# Fitting a minibinder to a TIGR03067 domain

A tryptophan sits in a loop of the target, a TIGR03067 domain-containing protein from Actinomycetes, amid a mix of acidic and hydrophobic residues. A 66-residue minibinder was modelled against this site. Structures and binding changes alike were computed, with a prediction model scoring each interface and nothing measured in the lab.

Target sequence: MRRLTGRWRIVEMDLWDRDAIDLVEPGFIELAADGTGQFGFIAVRGWMDCRTIERDSRTAVGFSWDGDDEGDQVSGRGWAALAQDATLEGHLFIHRGDDSGFRAEPYDRADRREGR

Starting binder: GKITKKIKLITRNLGYAKKVFRLAIKRAVKKYPDYEIVFRVEAKPDEDNPDNYEATLEIELFPKEQ

Co-folded model of the target and the binder:
């Protein structure tokens, strides 16, 4: 959990291009040490309840979430893990909706590269 | 000058794509009130998974004549 803590910039999702991801604000995932978190992409904002899990001998979190999508109540599940290159990777499942893989980078470093 | 914005979604539900594209158009109109807007929407079966659709929105914004 501690190695996953912080704000992450979503830079890629399997189903949606960068302009879609960043429609409302730059796509992000933020994880706290207390097992809470939040994310935003497209028009979705979710609030996470995380549990540390083991995934392929890597430290990871599994999570459930609920939130809002342009005024609609949404919810789902997902997981996130550190990749070998220190990026965050995982999957996000929307209840009765789409599911997509994602990749994210540390937010402050990604923000500097993208237009600072 | 002309501004172009393009958004592509893969989704199993075209209703979701319509919701997102409506929002994108609404935000463009609000951000550029002095521009004329033209938009196009396309959807086709996704090449990798036929249960999905590839939906694309293209927005073009033209400065209004004075």
């Amino acid at each position: 959990m501690r190695r996953l803590t912080g704000r992450w910039r979503i830079v890629e999702m399997d189903l949606w291009d960068r302009d879609a991801i960043d429609l409302v604000e730059p796509g992000f995932i933020e994880l706290a040490a207390d097992g809470t978190g939040q994310f935003g992409f497209i028009a979705v904002r979710g609030w996470m309840d995380c549990r540390t899990i083991e995934r392929d001998s890597r430290t990871a979190v599994g999570f459930s979430w609920d939130g809002d999508d342009e005024g609609d109540q949404v919810s789902g599940r997902g997981w996130a893990a550190l990749a070998q290159d220190a990026t965050l990777e995982g999957h996000l499942f929307i209840h009765r909706g789409d599911d997509s893989g994602f990749r994210a980078e540390p937010y402050d470093r990604a923000d500097r590269r993208e237009g600072r | 000058g002309k501004i172009t914005k393009k958004i592509k979604l893969i989704t199993r539900n075209l209703g979701y794509a319509k919701k997102v594209f409506r929002l994108a158009i609404k935000r463009a109109v609000k951000k550029y009130p002095d521009y004329e807007i033209v938009f196009r929407v396309e959807a086709k079966p996704d090449e990798d998974n036929p249960d999905n659709y590839e939906a694309t929105l293209e927005i073009e914004l033209f400065p209004k004549e004075q």

The binder's first strand ran alongside that tryptophan, target W16, while its first helix reached from target L23 and V24 to the acidic D69, E70 and D72. Each candidate was made from the best design so far and compared with it.

## The first strand and the helix face

The first candidate carried I7→N + L23→N. Binder I7 had rested against target D19 and A20, and binder L23 against target L23 and E70. The pair was predicted to be very harmful, and the binder could not be placed reliably. Polar amides probably made poor substitutes for nonpolar side chains at one or both sites.

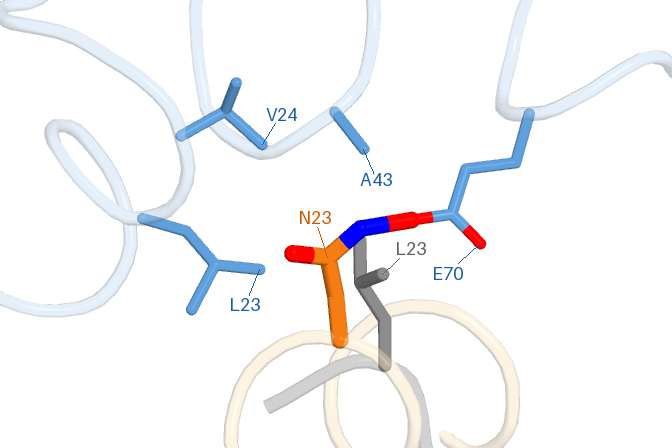
Binder L23→N beside target L23, V24, A43 and E70, with the old side chain gray, the new one orange and target residues blue. Each close-up shows one of several predicted models, with close polar atoms joined by dashes; the text counts only contacts that most of the models share.

L9→V + K19→G changed a strand leucine that lay against target W16 and a helix lysine that formed salt bridges with target D69 and D72. This candidate was inferior by the score. Valine still reached W16, but glycine made no lasting contact, suggesting that the lost charge contributed.

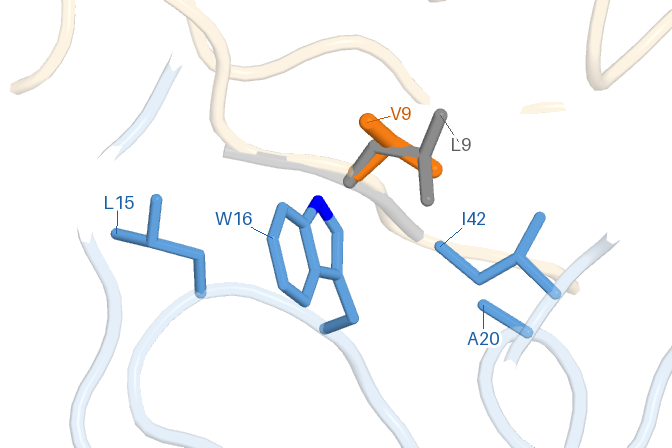
Binder L9→V with target L15, W16, A20 and I42.

In L9→Y + T11→H, the leucine against target W16 changed along with a threonine hydrogen-bonded to target D98. The result was far inferior by the score, with no dependable binding arrangement. One or both rings may have been too bulky for this face of the strand.

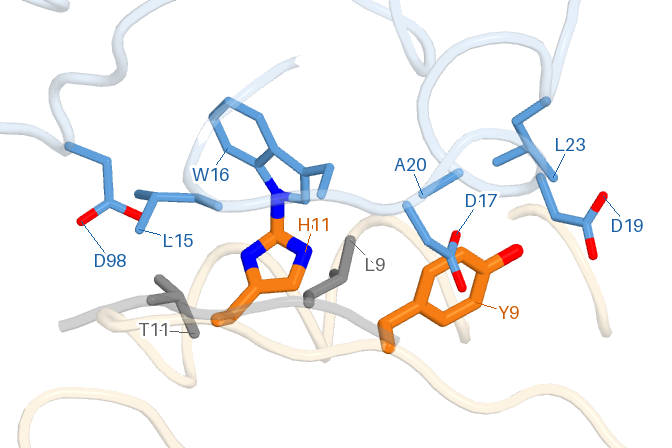
Binder L9→Y + T11→H among target residues including W16, A20 and D98.

Next came K6→L + I10→K. Binder K6 had only grazed target D17 and D19, while I10 lay against target L15 and used its backbone to hydrogen-bond with L15 and W16. The mutations were predicted to be harmless but no improvement, and were not kept. The contacts persisted, plausibly because backbone bonds depend little on the side chain and lysine's long stem can cover a leucine.

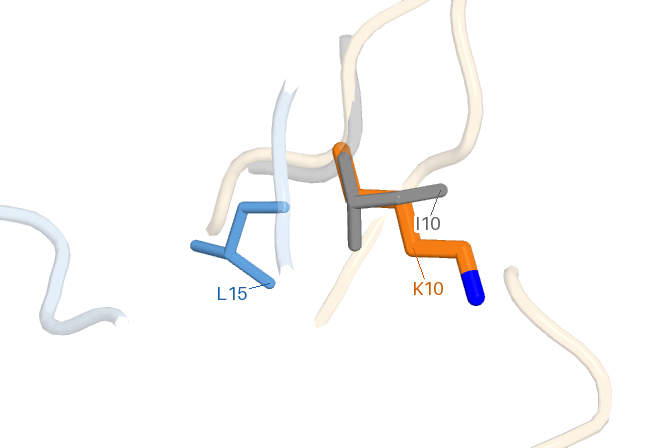
Binder I10→K next to target L15.

K8→H + L23→Y altered a strand residue whose backbone paired with target D17 and the helix leucine touching target L23 and E70. By the score, the candidate was inferior. Histidine kept the pairing and leaned on D17, while tyrosine additionally reached target V24 and A43. These richer contacts did not explain the decline.

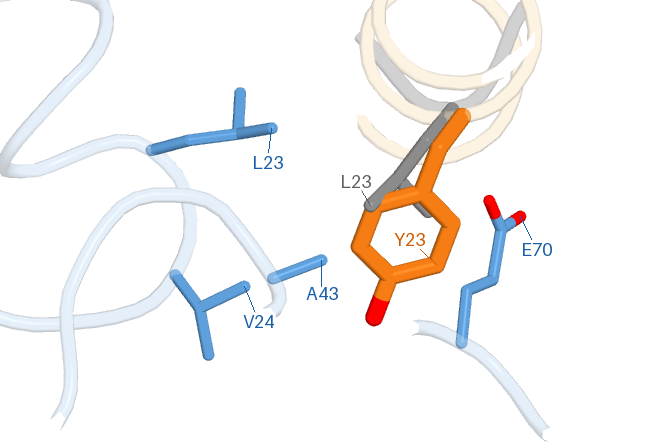
Binder L23→Y with target L23, V24, A43 and E70.

Two binder leucines changed in L9→V + L23→W, the first adjoining target W16 and the second target L23 and E70. This was predicted to be very harmful, and no trustworthy complex emerged. Tryptophan may have overfilled the space, although the valine could also have contributed.

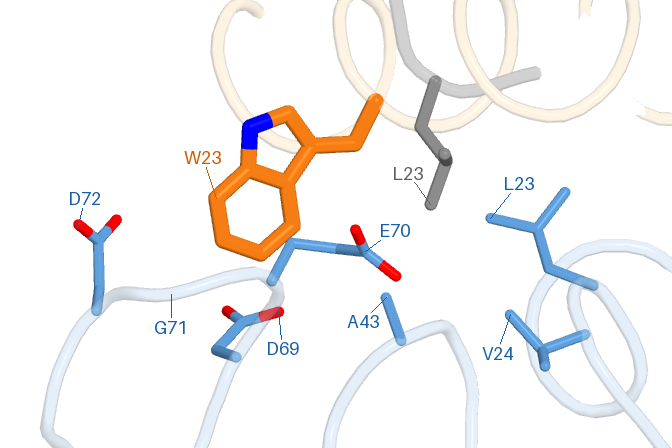
Binder L23→W near target L23, V24, A43 and D69 through D72.

L23→S + R27→V replaced the same helix leucine and an arginine that touched target V24 and hydrogen-bonded to the backbone of target L23. The candidate proved far inferior by the score. Serine gained a hydrogen bond to target E70 but lost target L23, which valine only brushed. The shorter side chains probably left that hydrophobic patch uncovered.

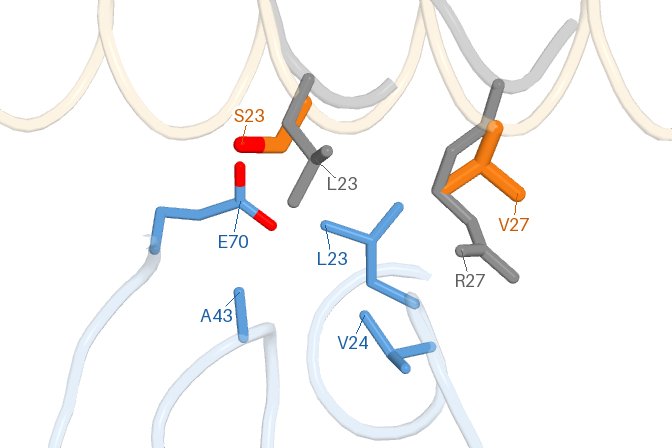
Binder L23→S + R27→V opposite target L23, V24, A43 and E70.

## Around the acidic patch and the target's tryptophan

K6→D + K19→E reversed two binder charges, one loosely adjoining target D17 and D19, the other paired with target D69 and D72. The reversal was predicted to be harmful. Aspartate stayed peripheral and glutamate found no stable partner, as expected if the acidic surface repelled it.

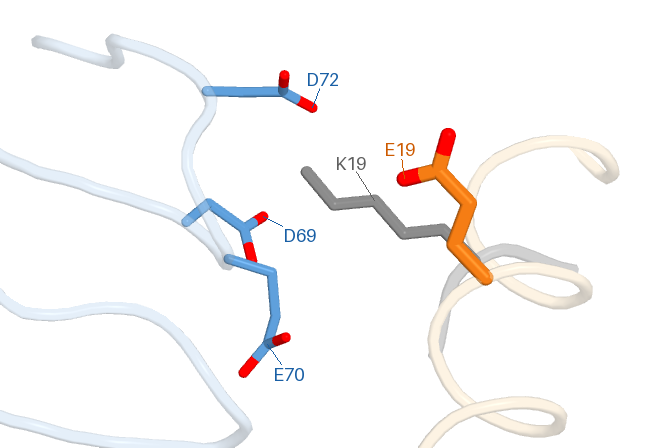
Binder K19→E facing target D69, E70 and D72.

Y16→W + N52→K changed a helix tyrosine that skimmed target I42, V44, D69 and D98, and a loop asparagine with no lasting contact. This candidate was superior by the score and became the best design so far. The new tryptophan settled against target W16 and I42 and hydrogen-bonded to D69, while the lysine hovered near target L15, D98 and D99. The larger ring, the complementary charge or both could have been responsible.

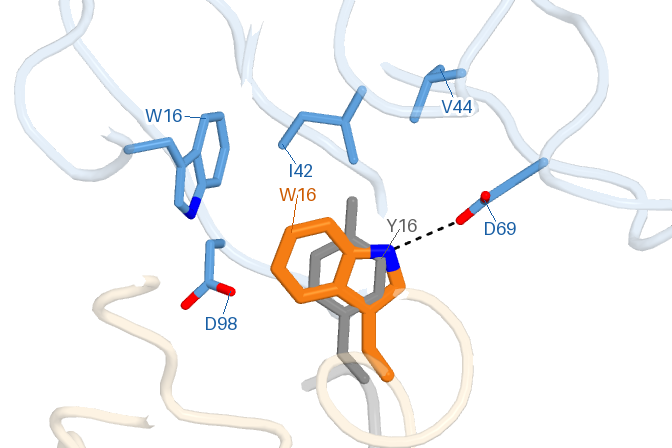
Binder Y16→W among target W16, I42, V44, D69 and D98.

## The rim of the interface

R27→L + F39→H followed. Binder R27 had touched target L23 and V24 and bonded to the L23 backbone, while F39, on the second strand, had no steady partner. The pair was predicted to be helpful and was carried forward. Leucine lay against target L23, and histidine remained out of contact. A nonpolar neighbor may have suited that target leucine, though an indirect effect of histidine was also possible.

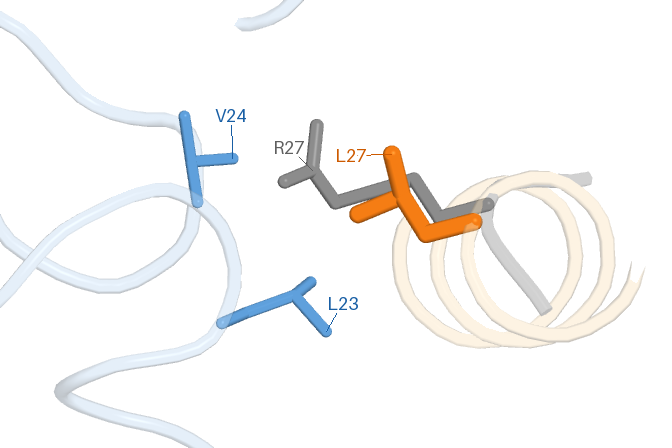
Binder R27→L beside target L23 and V24.

I7→A + R12→G trimmed an isoleucine resting on target A20 and a loop arginine salt-bridged to target D98. The outcome was far inferior by the score. The binder shifted, with alanine meeting target A20 and L23, and binder W16 losing its contacts with target I42 and D69. The isoleucine's bulk may have kept the interface aligned.

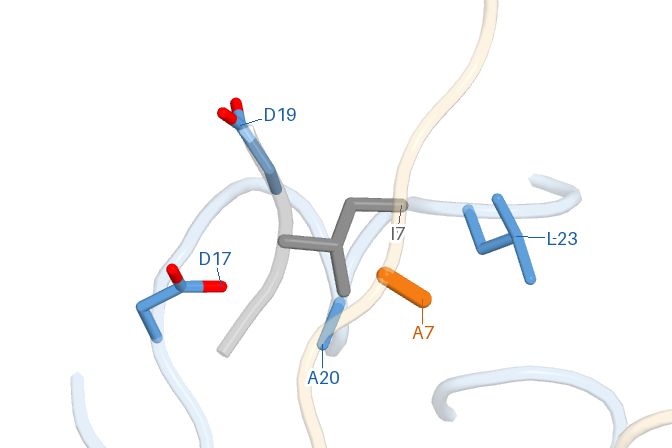
Binder I7→A with target D17, D19, A20 and L23.

## The charged contacts

In K19→R + A43→V, the lysine bridging target D69 and D72 changed together with a second-strand alanine that lacked lasting contact. The score was essentially unchanged, so neither mutation was adopted. Arginine only brushed D72, suggesting that positive charge near the patch mattered more than particular salt bridges.

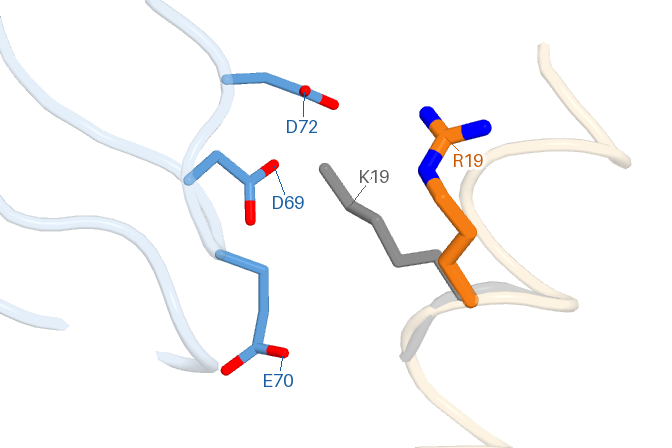
Binder K19→R near target D69, E70 and D72.

R12→G + K30→E removed the arginine paired with target D98 and reversed a helix charge that had no steady partner. Predicted to be harmless but no better, the candidate was set aside. Glycine kept the backbone hydrogen bond to D98, and binder K52 took up the salt bridge, perhaps compensating. This pointed to I7→A as the likelier cause of the earlier drop.

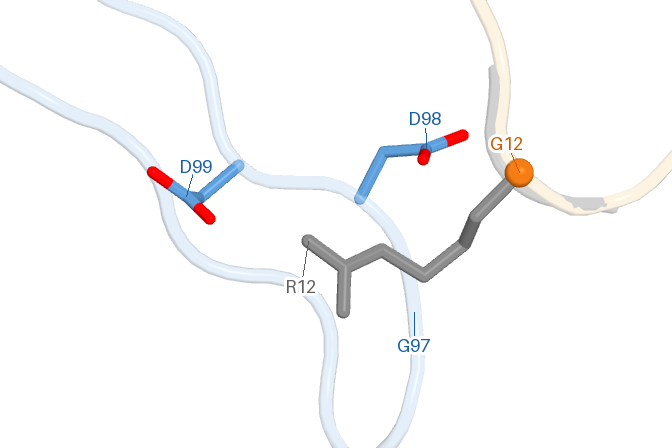
Binder R12→G alongside target G97, D98 and D99.

K19→F + L27→F put aromatic rings in place of the lysine at target D69 and D72 and the leucine at target L23. This was predicted to be very harmful, leaving the binder's placement uncertain. Phenylalanine offers carboxylates no opposite charge, and the second ring may have added crowding.

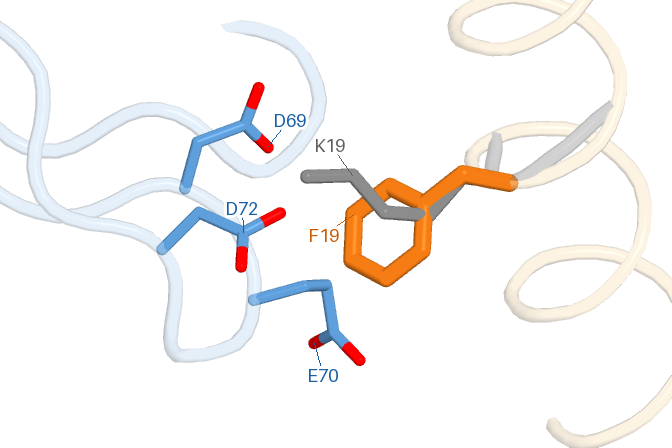
Binder K19→F, with the variant overlaid on the earlier design's pose, near target D69, E70 and D72.

## The helix and the loop near D99

V20→L + K52→N enlarged a helix valine touching target I42 and reverted the loop lysine that grazed target L15 and D99. The candidate was inferior by the score. Leucine reached both I42 and target L23, whereas asparagine made no lasting contact. Either the extra bulk or the missing charge could have been the cost.

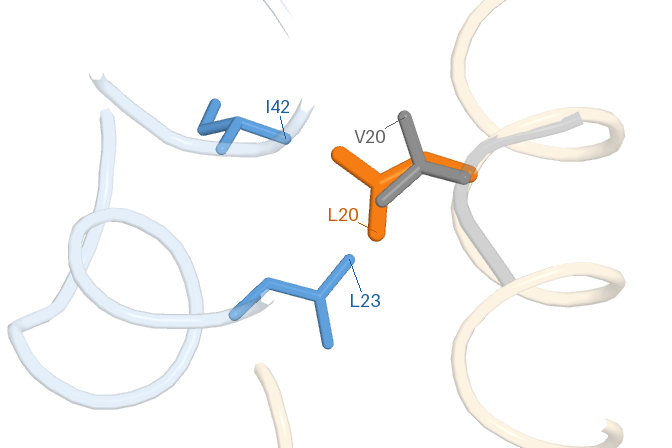
Binder V20→L with target L23 and I42.

W16→Y + K52→V replaced that loop lysine and the binder tryptophan engaging target W16, I42 and D69. Together they were predicted to be harmful. Tyrosine again merely skimmed the surface and valine had no steady partner, so the pair seemed to undo what tryptophan and lysine had added.

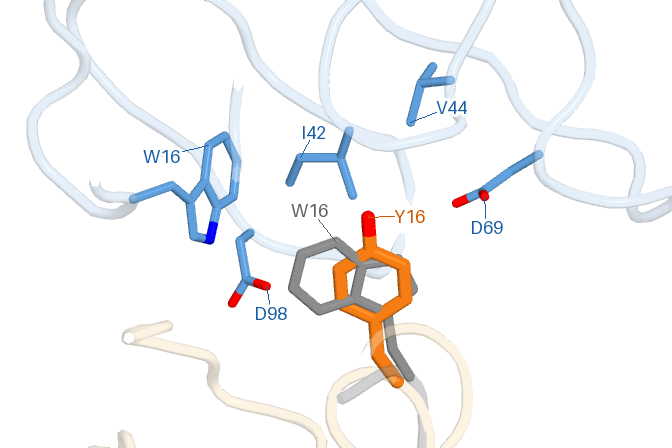
Binder W16→Y amid target W16, I42, V44, D69 and D98.

K19→H + K52→N exchanged the lysine bridging target D69 and D72 and the one near target D99. By the score, this was inferior. Histidine retained only the contact with target E70, and asparagine held none. Because histidine is mostly neutral, the binder probably lost two charges that complemented the site.

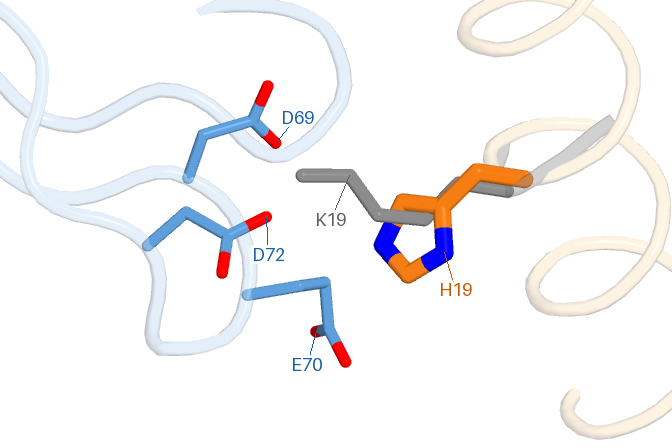
Binder K19→H opposite target D69, E70 and D72.

With W16→M + K52→V, a flexible chain replaced the ring against target W16 and I42, and valine replaced the lysine near target D99. The candidate was far inferior by the score. Methionine still met target W16 but lost I42 and the D69 hydrogen bond, while valine stayed out of contact. Since the tyrosine candidate shared this valine and fell less, an aromatic ring appeared preferable.

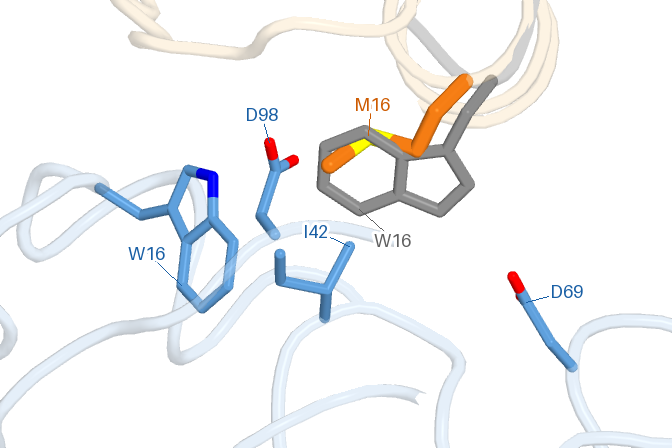
Binder W16→M with target W16, I42, D69 and D98.

## Beside the target's leucines

I10→Y + A24→F enlarged the strand residue against target L15 and a helix alanine that scarcely reached target L23. The combination was predicted to be harmful. Tyrosine preserved the old contacts and phenylalanine met target L23, but binder K8 lost a backbone hydrogen bond to target D17. The added bulk may have strained the strand pairing.

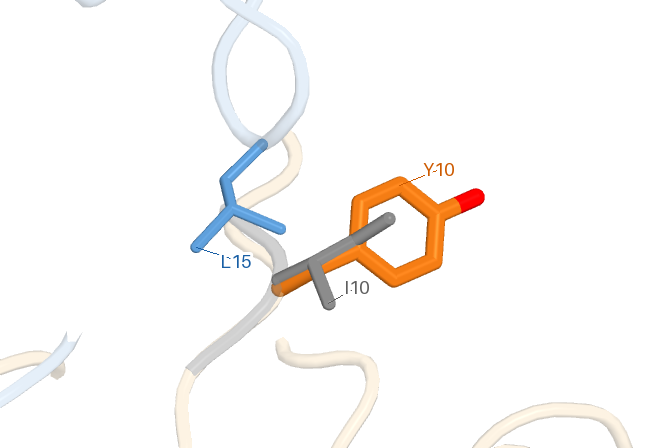
Binder I10→Y beside target L15.

## The whole interface

The best design overall carried Y16→W + R27→L + F39→H + N52→K. It was far superior to the start by the score, and its interface was predicted with confidence.

Final binder: GKITKKIKLITRNLGWAKKVFRLAIKLAVKKYPDYEIVHRVEAKPDEDNPDKYEATLEIELFPKEQ

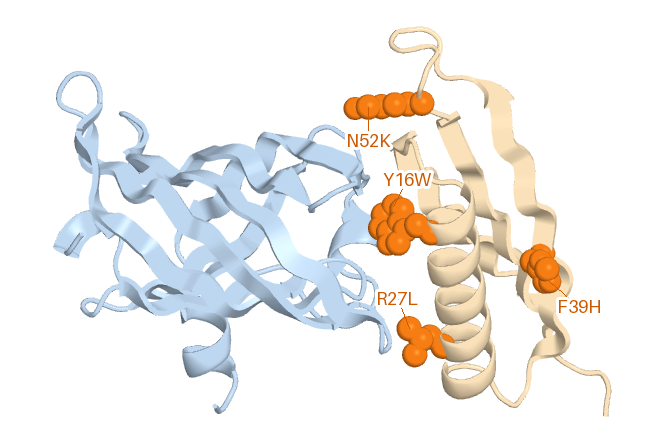
The final complex, with the target pale blue, the binder pale orange and side chains that differ from the start as orange spheres.

The predictions favored a binder strand paired through the backbone of positions 8 and 10 with target L15 to D17, with binder I7 covering target A20 and binder L9 against target W16. On the binder's helix, they favored tryptophan at 16 to span target W16, I42 and D69, a positive charge at 19, and moderately sized aliphatic residues at 20, 23 and 27. Lysine at binder position 52, near target D98 and D99, also appeared useful. Mutations came in pairs, so these individual preferences remained inferences.

Binder positions 6, 10 and 12 tolerated some substitutions. The predictions disfavored candidates that shrank I7, made position 19 neutral or acidic, swapped binder L23 for a polar or aromatic residue, or gave up the binder's tryptophan. Added bulk often brought more contacts without improving predicted binding.